Client: The target is a HIT domain-containing protein from Verrucomicrobiae: MVFHLGMEFQLHPRLAAGGFELGQVDSCRVLLKNHASFPWILIVPEVADGIEDLHQLDERRYAEVVGLIRRVSLFVADYFRPEKLNVGCIGNMVRQMHIHVVGRNSDDPAWPSTVWAYEGKSAYAPEAIRVAAREALGLE

The starting nanobody is: QVQLQESGGGLVQAGGSLRLSCVASGRTFDLVEMVWFRQAPGKERKFVAAITERFIVYAESVKGRFTISRDNAKNTVHLQMNSLKPEDTAVYYCHSIARNFRDGYWGKGTQVTVSS

Predicted complex (target, then binder):
């Protein structure tokens, strides 16, 4: 589908409400999930409506997005020092393409289950994380 | 389970220096980061500097003037503040986040006043 003049990406309202925007790079929005009980970053590639899963990206865009997933994973590993990472692209409720990168520890509240449906919240101030992520990932 | 206690605040002339300390006690081995925030009268709390095992980051307004450092043997984080300006006047708070991302801790703050 060809976009008309003034083509623009709109972040899904539930992703916007659910995350602290850290910035953007490689035409992807990068967010820290609000009130998560885990170190949890979302990558939202700026793609056309209807492109909902990674296989629908052309080869160049796919490689670019996967490269960013790796860089975000390195950041999560280095900053938070988790025991494990969980990486997934789910989208059953919010169909706009977004990739989860989650730090996991054996003492976290969902271990050993996945966190995708976990509803718990945490109280913290994420401003240092935002600054660190912007520097480490080249976000704007 | 973690207590944070700031010290080192005071009154100083513009251009002067102060060194703040934040001592952590309790289950400190779970802490991921130590962060300095500041809050000027009538304003929002703002990020100043943070230190983790691998990262040191600064707000643009303090970069080059402030230095954050850590003494792991004493569970203490320091903020060396040089070339102080009246705009740096604020209550400075130490903040930390546990590795499980569930627990966050705040100190009670230490007043820094920079006179012109």
């Amino acid at each position: 589908m060809v976009f008309h003049l003034g083509m623009e990406f709109q972040l899904h309202p539930r992703l916007a409400a659910g995350g602290f925007e850290l910035g953007q790079v490689d035409s992807c929005r990068v967010l820290l999930k609000n009130h998560a009980s885990f170190p949890w970053i979302l990558i939202v590639p700026e793609v056309a409506d209807g492109i909902e899963d990674l296989h629908q990206l052309d080869e160049r865009r796919y490689a670019e997005v996967v490269g960013l997933i790796r860089r975000v994973s390195l950041f999560v590993a280095d900053y938070f020092r988790p025991e494990k990472l969980n990486v997934g692209c789910i989208g059953n409720m919010v169909r706009q393409m977004h990739i989860h990168v989650v730090g996991r520890n054996s003492d976290d509240p969902a271990w050993p289950s996945t966190v995708w449906a976990y509803e718990g919240k945490s109280a913290y101030a994420p401003e240092a994380i935002r600054v660190a992520a912007r520097e480490a990932l080249g976000l704007e | 389970q973690v207590q944070l206690q700031e010290s080192g605040g005071g009154l100083v002339q513009a251009g002067g220096s102060l060194r703040l300390s934040c001592v952590a006690s309790g289950r400190t081995f779970d802490l991921v980061e130590m962060v300095w925030f500041r809050q000027a009268p009538g304003k929002e709390r703002k990020f100043v500097a943070a230190i983790t095992e691998r990262f040191i980051v600064y707000a643009e307004s303090v970069k080059g003037r402030f230095t954050i450092s850590r003494d792991n043997a004493k569970n203490t984080v320091h903020l060396q503040m040089n070339s102080l300006k009246p705009e740096d006047t604020a209550v400075y708070y130490c903040h930390s986040i546990a590795r499980n991302f569930r627990d966050g801790y705040w100190g009670k703050g230490t007043q820094v006043t920079v006179s012109s």

How does it sit?

Consultant: Structures and binding outcomes here are all predictions, with nothing measured. Numbering is sequential along each chain, not an antibody scheme.

The nanobody's CDR2 loop rests F55 against target F75, D78 and Y79, while its framework residues F37 and F47 cover the target's A125 to V131 stretch. In CDR1, E33 hydrogen-bonds to target Y79. In CDR3, F101 nestles among target S37, F38, P39, F80 and Y124.

Client: What does the mutation H95Y in CDR3 do?

Consultant: It is predicted to boost binding greatly. Histidine only grazes target Y124 and A125, whereas the longer tyrosine hydrogen-bonds to the backbone of target A123, plausibly anchoring the loop's base. This candidate becomes the current lead.

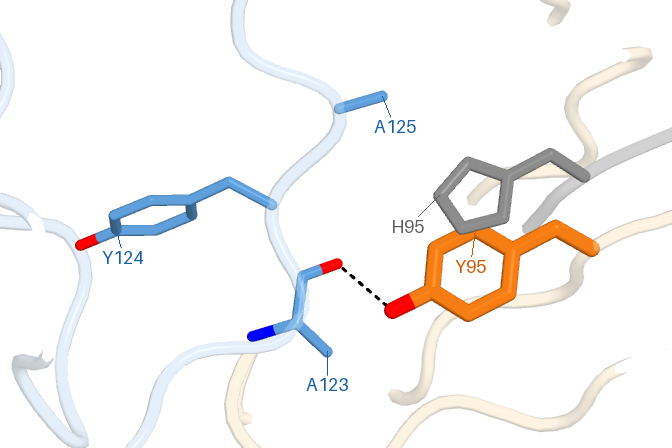
H95Y beside target A123, Y124 and A125, with the old side chain gray, the new one orange and target residues blue. Here and below, any dashes link polar atoms that lie close in one sampled model; the text follows the consensus of the predictions, so the two can differ.

Client: What about F55P with F101Y?

Consultant: That candidate is a far poorer predicted binder, with no reliable placement on the target. Proline removes the ring lying against target F75 and Y79, and tyrosine brings a hydroxyl to a largely nonpolar patch. Either could be responsible.

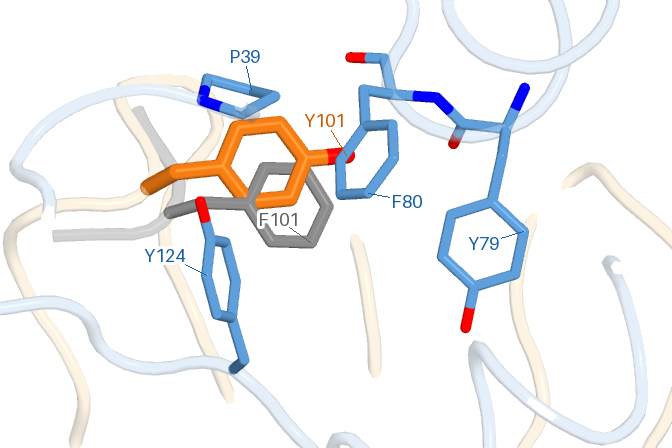
F101Y, overlaid on the current lead's pose, near target P39, Y79, F80 and Y124.

Client: And G104A, in CDR3?

Consultant: It comes out ahead in the prediction and is kept. Glycine scarcely reaches target A123, while alanine rests against it, perhaps filling a small gap with its methyl group. Binder E33 also gains a hydrogen bond to target Y124.

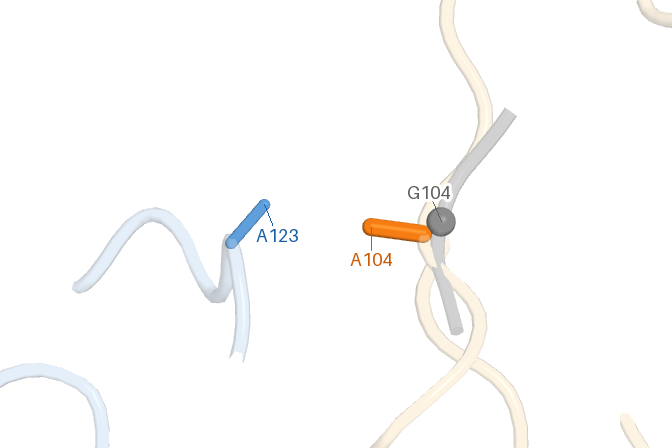
G104A next to target A123.

Client: How does F101L fare?

Consultant: It is predicted to weaken binding sharply. Leucine still touches target F38, P39, F80 and Y124, but may fill that aromatic pocket less well. Binder E33 also loses its contacts with target Y124 and its packing against target Y79.

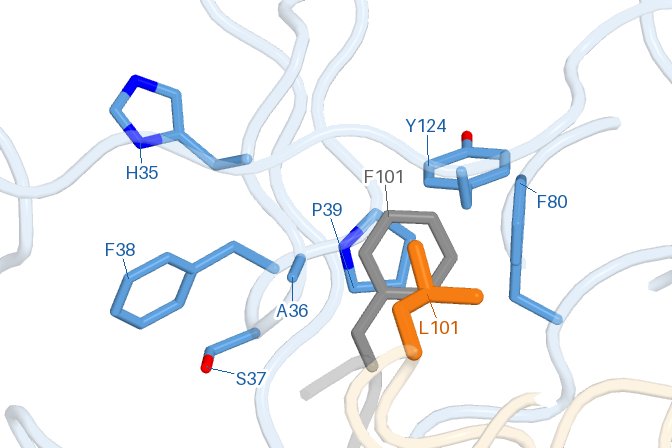
F101L among target F38, P39, F80 and Y124.

Client: What about V32M in CDR1?

Consultant: This candidate comes out far behind in the prediction. Valine only brushes target Y79 and F80, and methionine makes fuller contact with the latter. Binder V35 loses target A128, but the contacts don't clearly explain so large a drop.

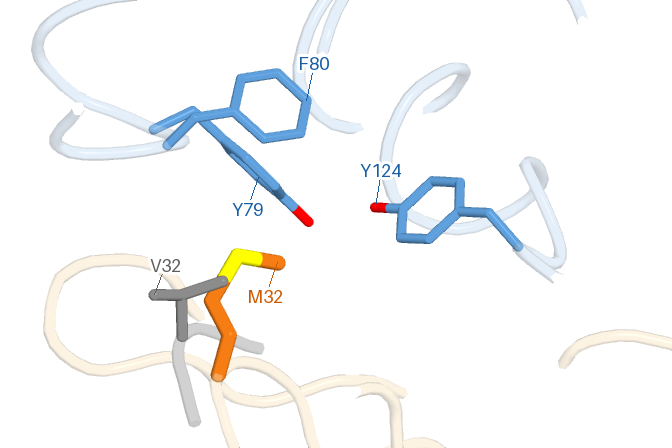
V32M near target Y79, F80 and Y124.

Client: And Y95K?

Consultant: It is predicted to diminish binding greatly. In the current lead, tyrosine lies against target A125 and hydrogen-bonds to its backbone. With lysine no dependable pose emerges; a flexible, charged chain probably cannot replace that ring and hydroxyl.

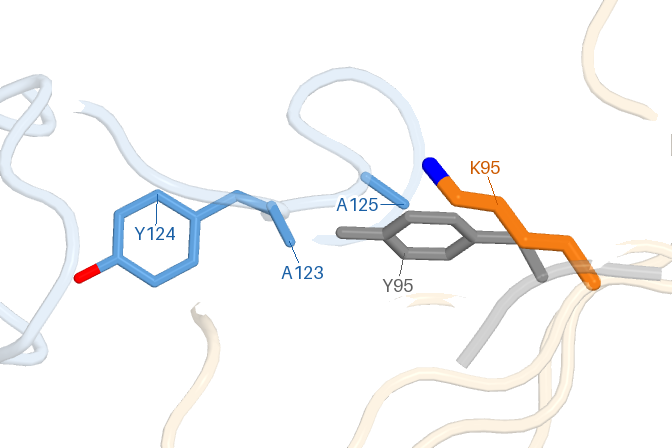
Y95K beside target A123, Y124 and A125.

Client: Suppose F55Y and F101L come together?

Consultant: The pair makes a much poorer predicted binder. Y55 keeps phenylalanine's partners and adds target A132, but L101 loses target S37, and binder E33 again loses packing against target Y79. This resembles F101L alone, so tyrosine need not be the cause.

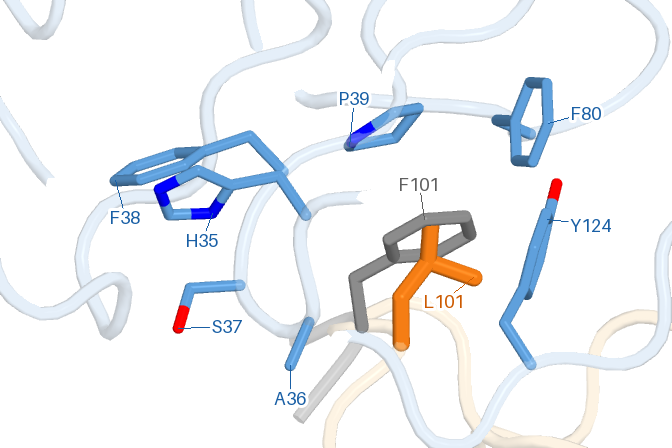
F101L with target S37, F38, P39, F80 and Y124.

Client: What does V32F do?

Consultant: It is predicted to weaken binding substantially. The ring presses against target Y79 and F80, which valine hardly reaches, while binder E33 loses packing against target Y79 and its hydrogen bond to target Y124. Extra bulk may disturb neighbouring contacts.

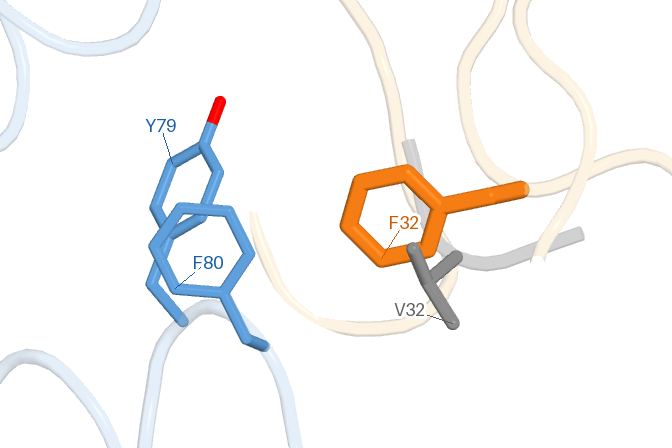
V32F beside target Y79 and F80.

Client: How about I97V with F101L, both in CDR3?

Consultant: That candidate comes out behind in the prediction. Valine retains isoleucine's contact with target Y124, and leucine stays in the pocket but loses target S37. The setback is milder than with F101L alone, for reasons the contacts leave unclear.

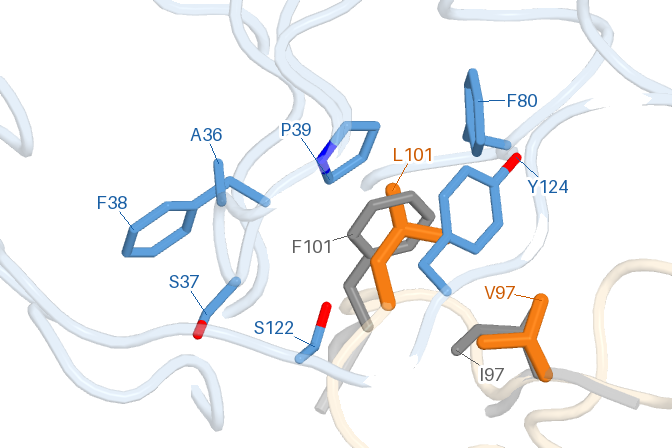
I97V and F101L near target F38, P39, F80 and Y124.

Client: And A98G with F101L?

Consultant: Together they are predicted to strengthen binding, and both join the current lead. Binder position 98 makes no lasting target contact before or after. L101 keeps the main pocket contacts and gains a backbone hydrogen bond to target S122, while binder N100 bonds backbone to backbone with target F38. Since F101L alone does badly on the same background, A98G makes the difference, perhaps by letting CDR3 bend into a better fit.

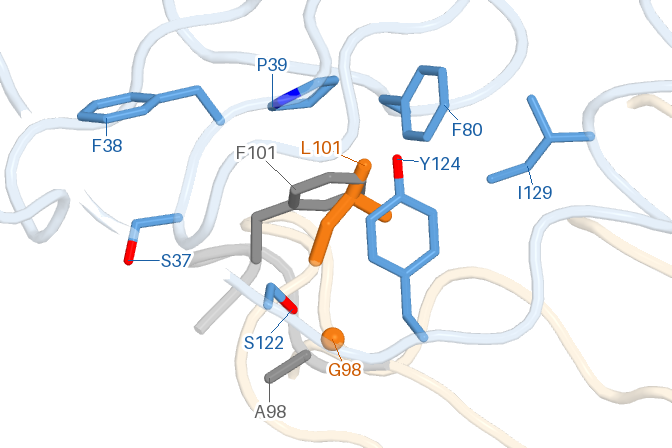
A98G and F101L with target F38, P39, F80, S122 and Y124.

Client: What happens with E33L?

Consultant: It is a far poorer predicted binder, and its placement becomes uncertain. Leucine cannot make glutamate's hydrogen bond to target Y79, which suggests this spot needs a polar partner.

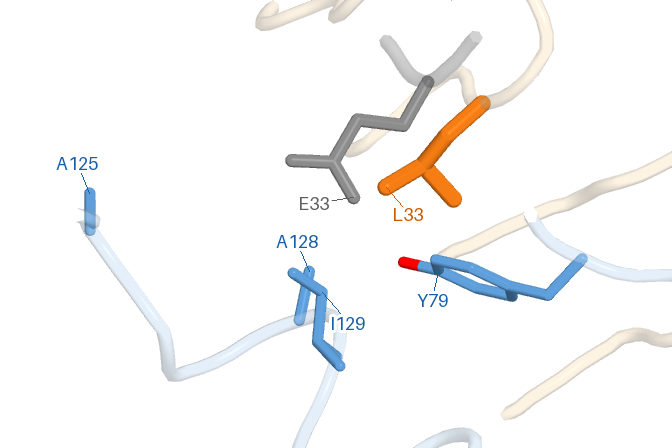
E33L near target Y79, A125, A128 and I129.

Client: What about F55Y with R102A?

Consultant: Predicted binding is essentially unchanged, so the current lead stays. Tyrosine adds contact with target A136. In CDR3, alanine gives up arginine's contact with target S37 and only skims target S122. Both may be tolerated, or their effects may cancel.

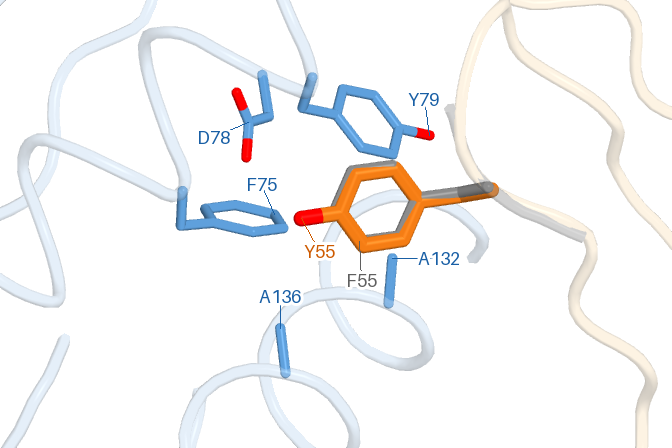
F55Y against target F75, D78, Y79, A132 and A136.

Client: And E53P with F55Y, both in CDR2?

Consultant: They are predicted to diminish binding markedly. Y55 keeps the same partners, but proline largely loses glutamate's contact with target R81. Proline is the likelier culprit, since it removes a complementary charge and constrains the backbone, though it is not tested alone.

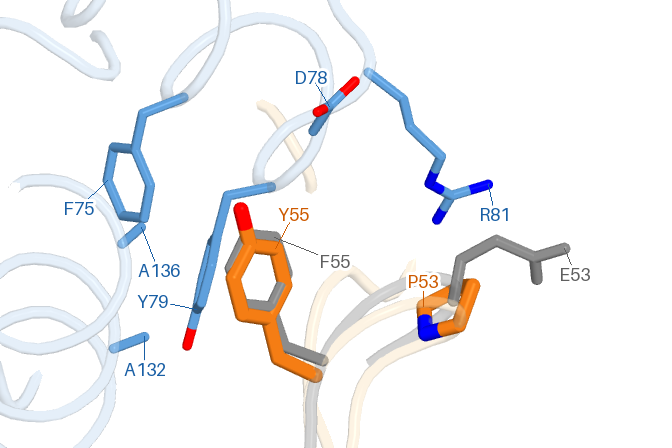
E53P and F55Y near target F75, D78, Y79 and R81.

Client: How do A50R and R54Q fare in that loop?

Consultant: They come out far behind in the prediction, without a trustworthy pose. Arginine may be too large where alanine just reaches target A128, and glutamine cannot keep R54's salt bridge to target D78. Their effects cannot be separated.

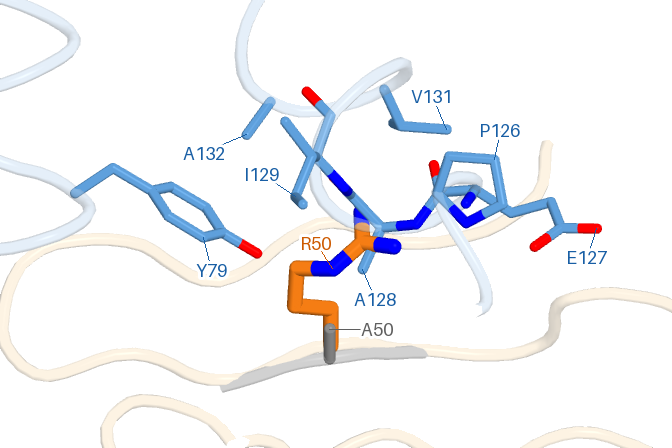
A50R, overlaid on the current lead's pose, near target Y79, A128 and V131.

Client: What about E33I with R54Y?

Consultant: This is a much poorer predicted binder, with no settled position on the target. The mutations remove the groups that hydrogen-bond to target Y79 and pair with target D78, and either loss could matter.

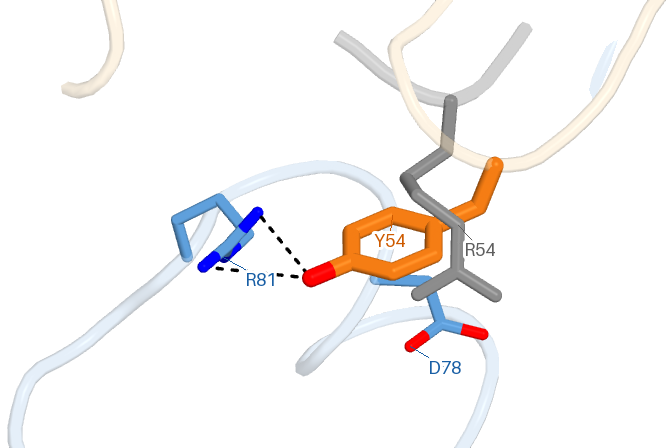
R54Y beside target D78 and R81.

Client: And F55L?

Consultant: It is predicted to weaken binding severely, leaving the pose unresolved. Phenylalanine spans target F75, D78, Y79 and A132, and leucine probably lacks the broad, flat surface to bridge those two helices.

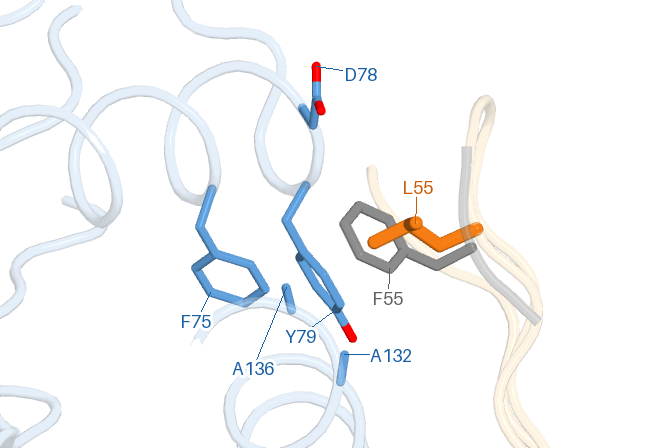
F55L among target F75, D78, Y79 and A132.

Client: Which design is best overall?

Consultant: The one carrying H95Y, A98G, F101L and G104A, a far better predicted binder than the start, with a confidently modelled interface: QVQLQESGGGLVQAGGSLRLSCVASGRTFDLVEMVWFRQAPGKERKFVAAITERFIVYAESVKGRFTISRDNAKNTVHLQMNSLKPEDTAVYYCYSIGRNLRDAYWGKGTQVTVSS

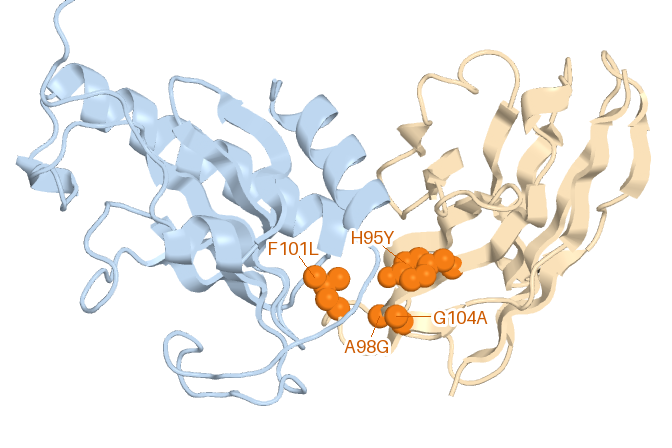
The final complex, with the target pale blue, the binder pale orange and the mutated side chains as orange spheres.

Client: What does this target want from a binder?

Consultant: The predictions favor an aromatic ring at binder position 55 across the target's helices, E33 hydrogen-bonding to target Y79, and probably the charged E53 and R54 facing target R81 and D78. Along target A123 to A125, they favor tyrosine at binder position 95 and alanine at 104. The target pocket of F38, P39, F80 and Y124 takes a hydrophobic side chain from binder position 101, with leucine coming out ahead only alongside G98. Framework F37 and F47, and R99's salt bridge to target E83, also support the modelled interface but are untested.

The predictions argue against extra bulk at binder position 32, nonpolar residues at 33, leucine at 55 and lysine at 95. Proline in CDR2 and arginine at 50 also look risky, though that evidence comes only from paired mutations.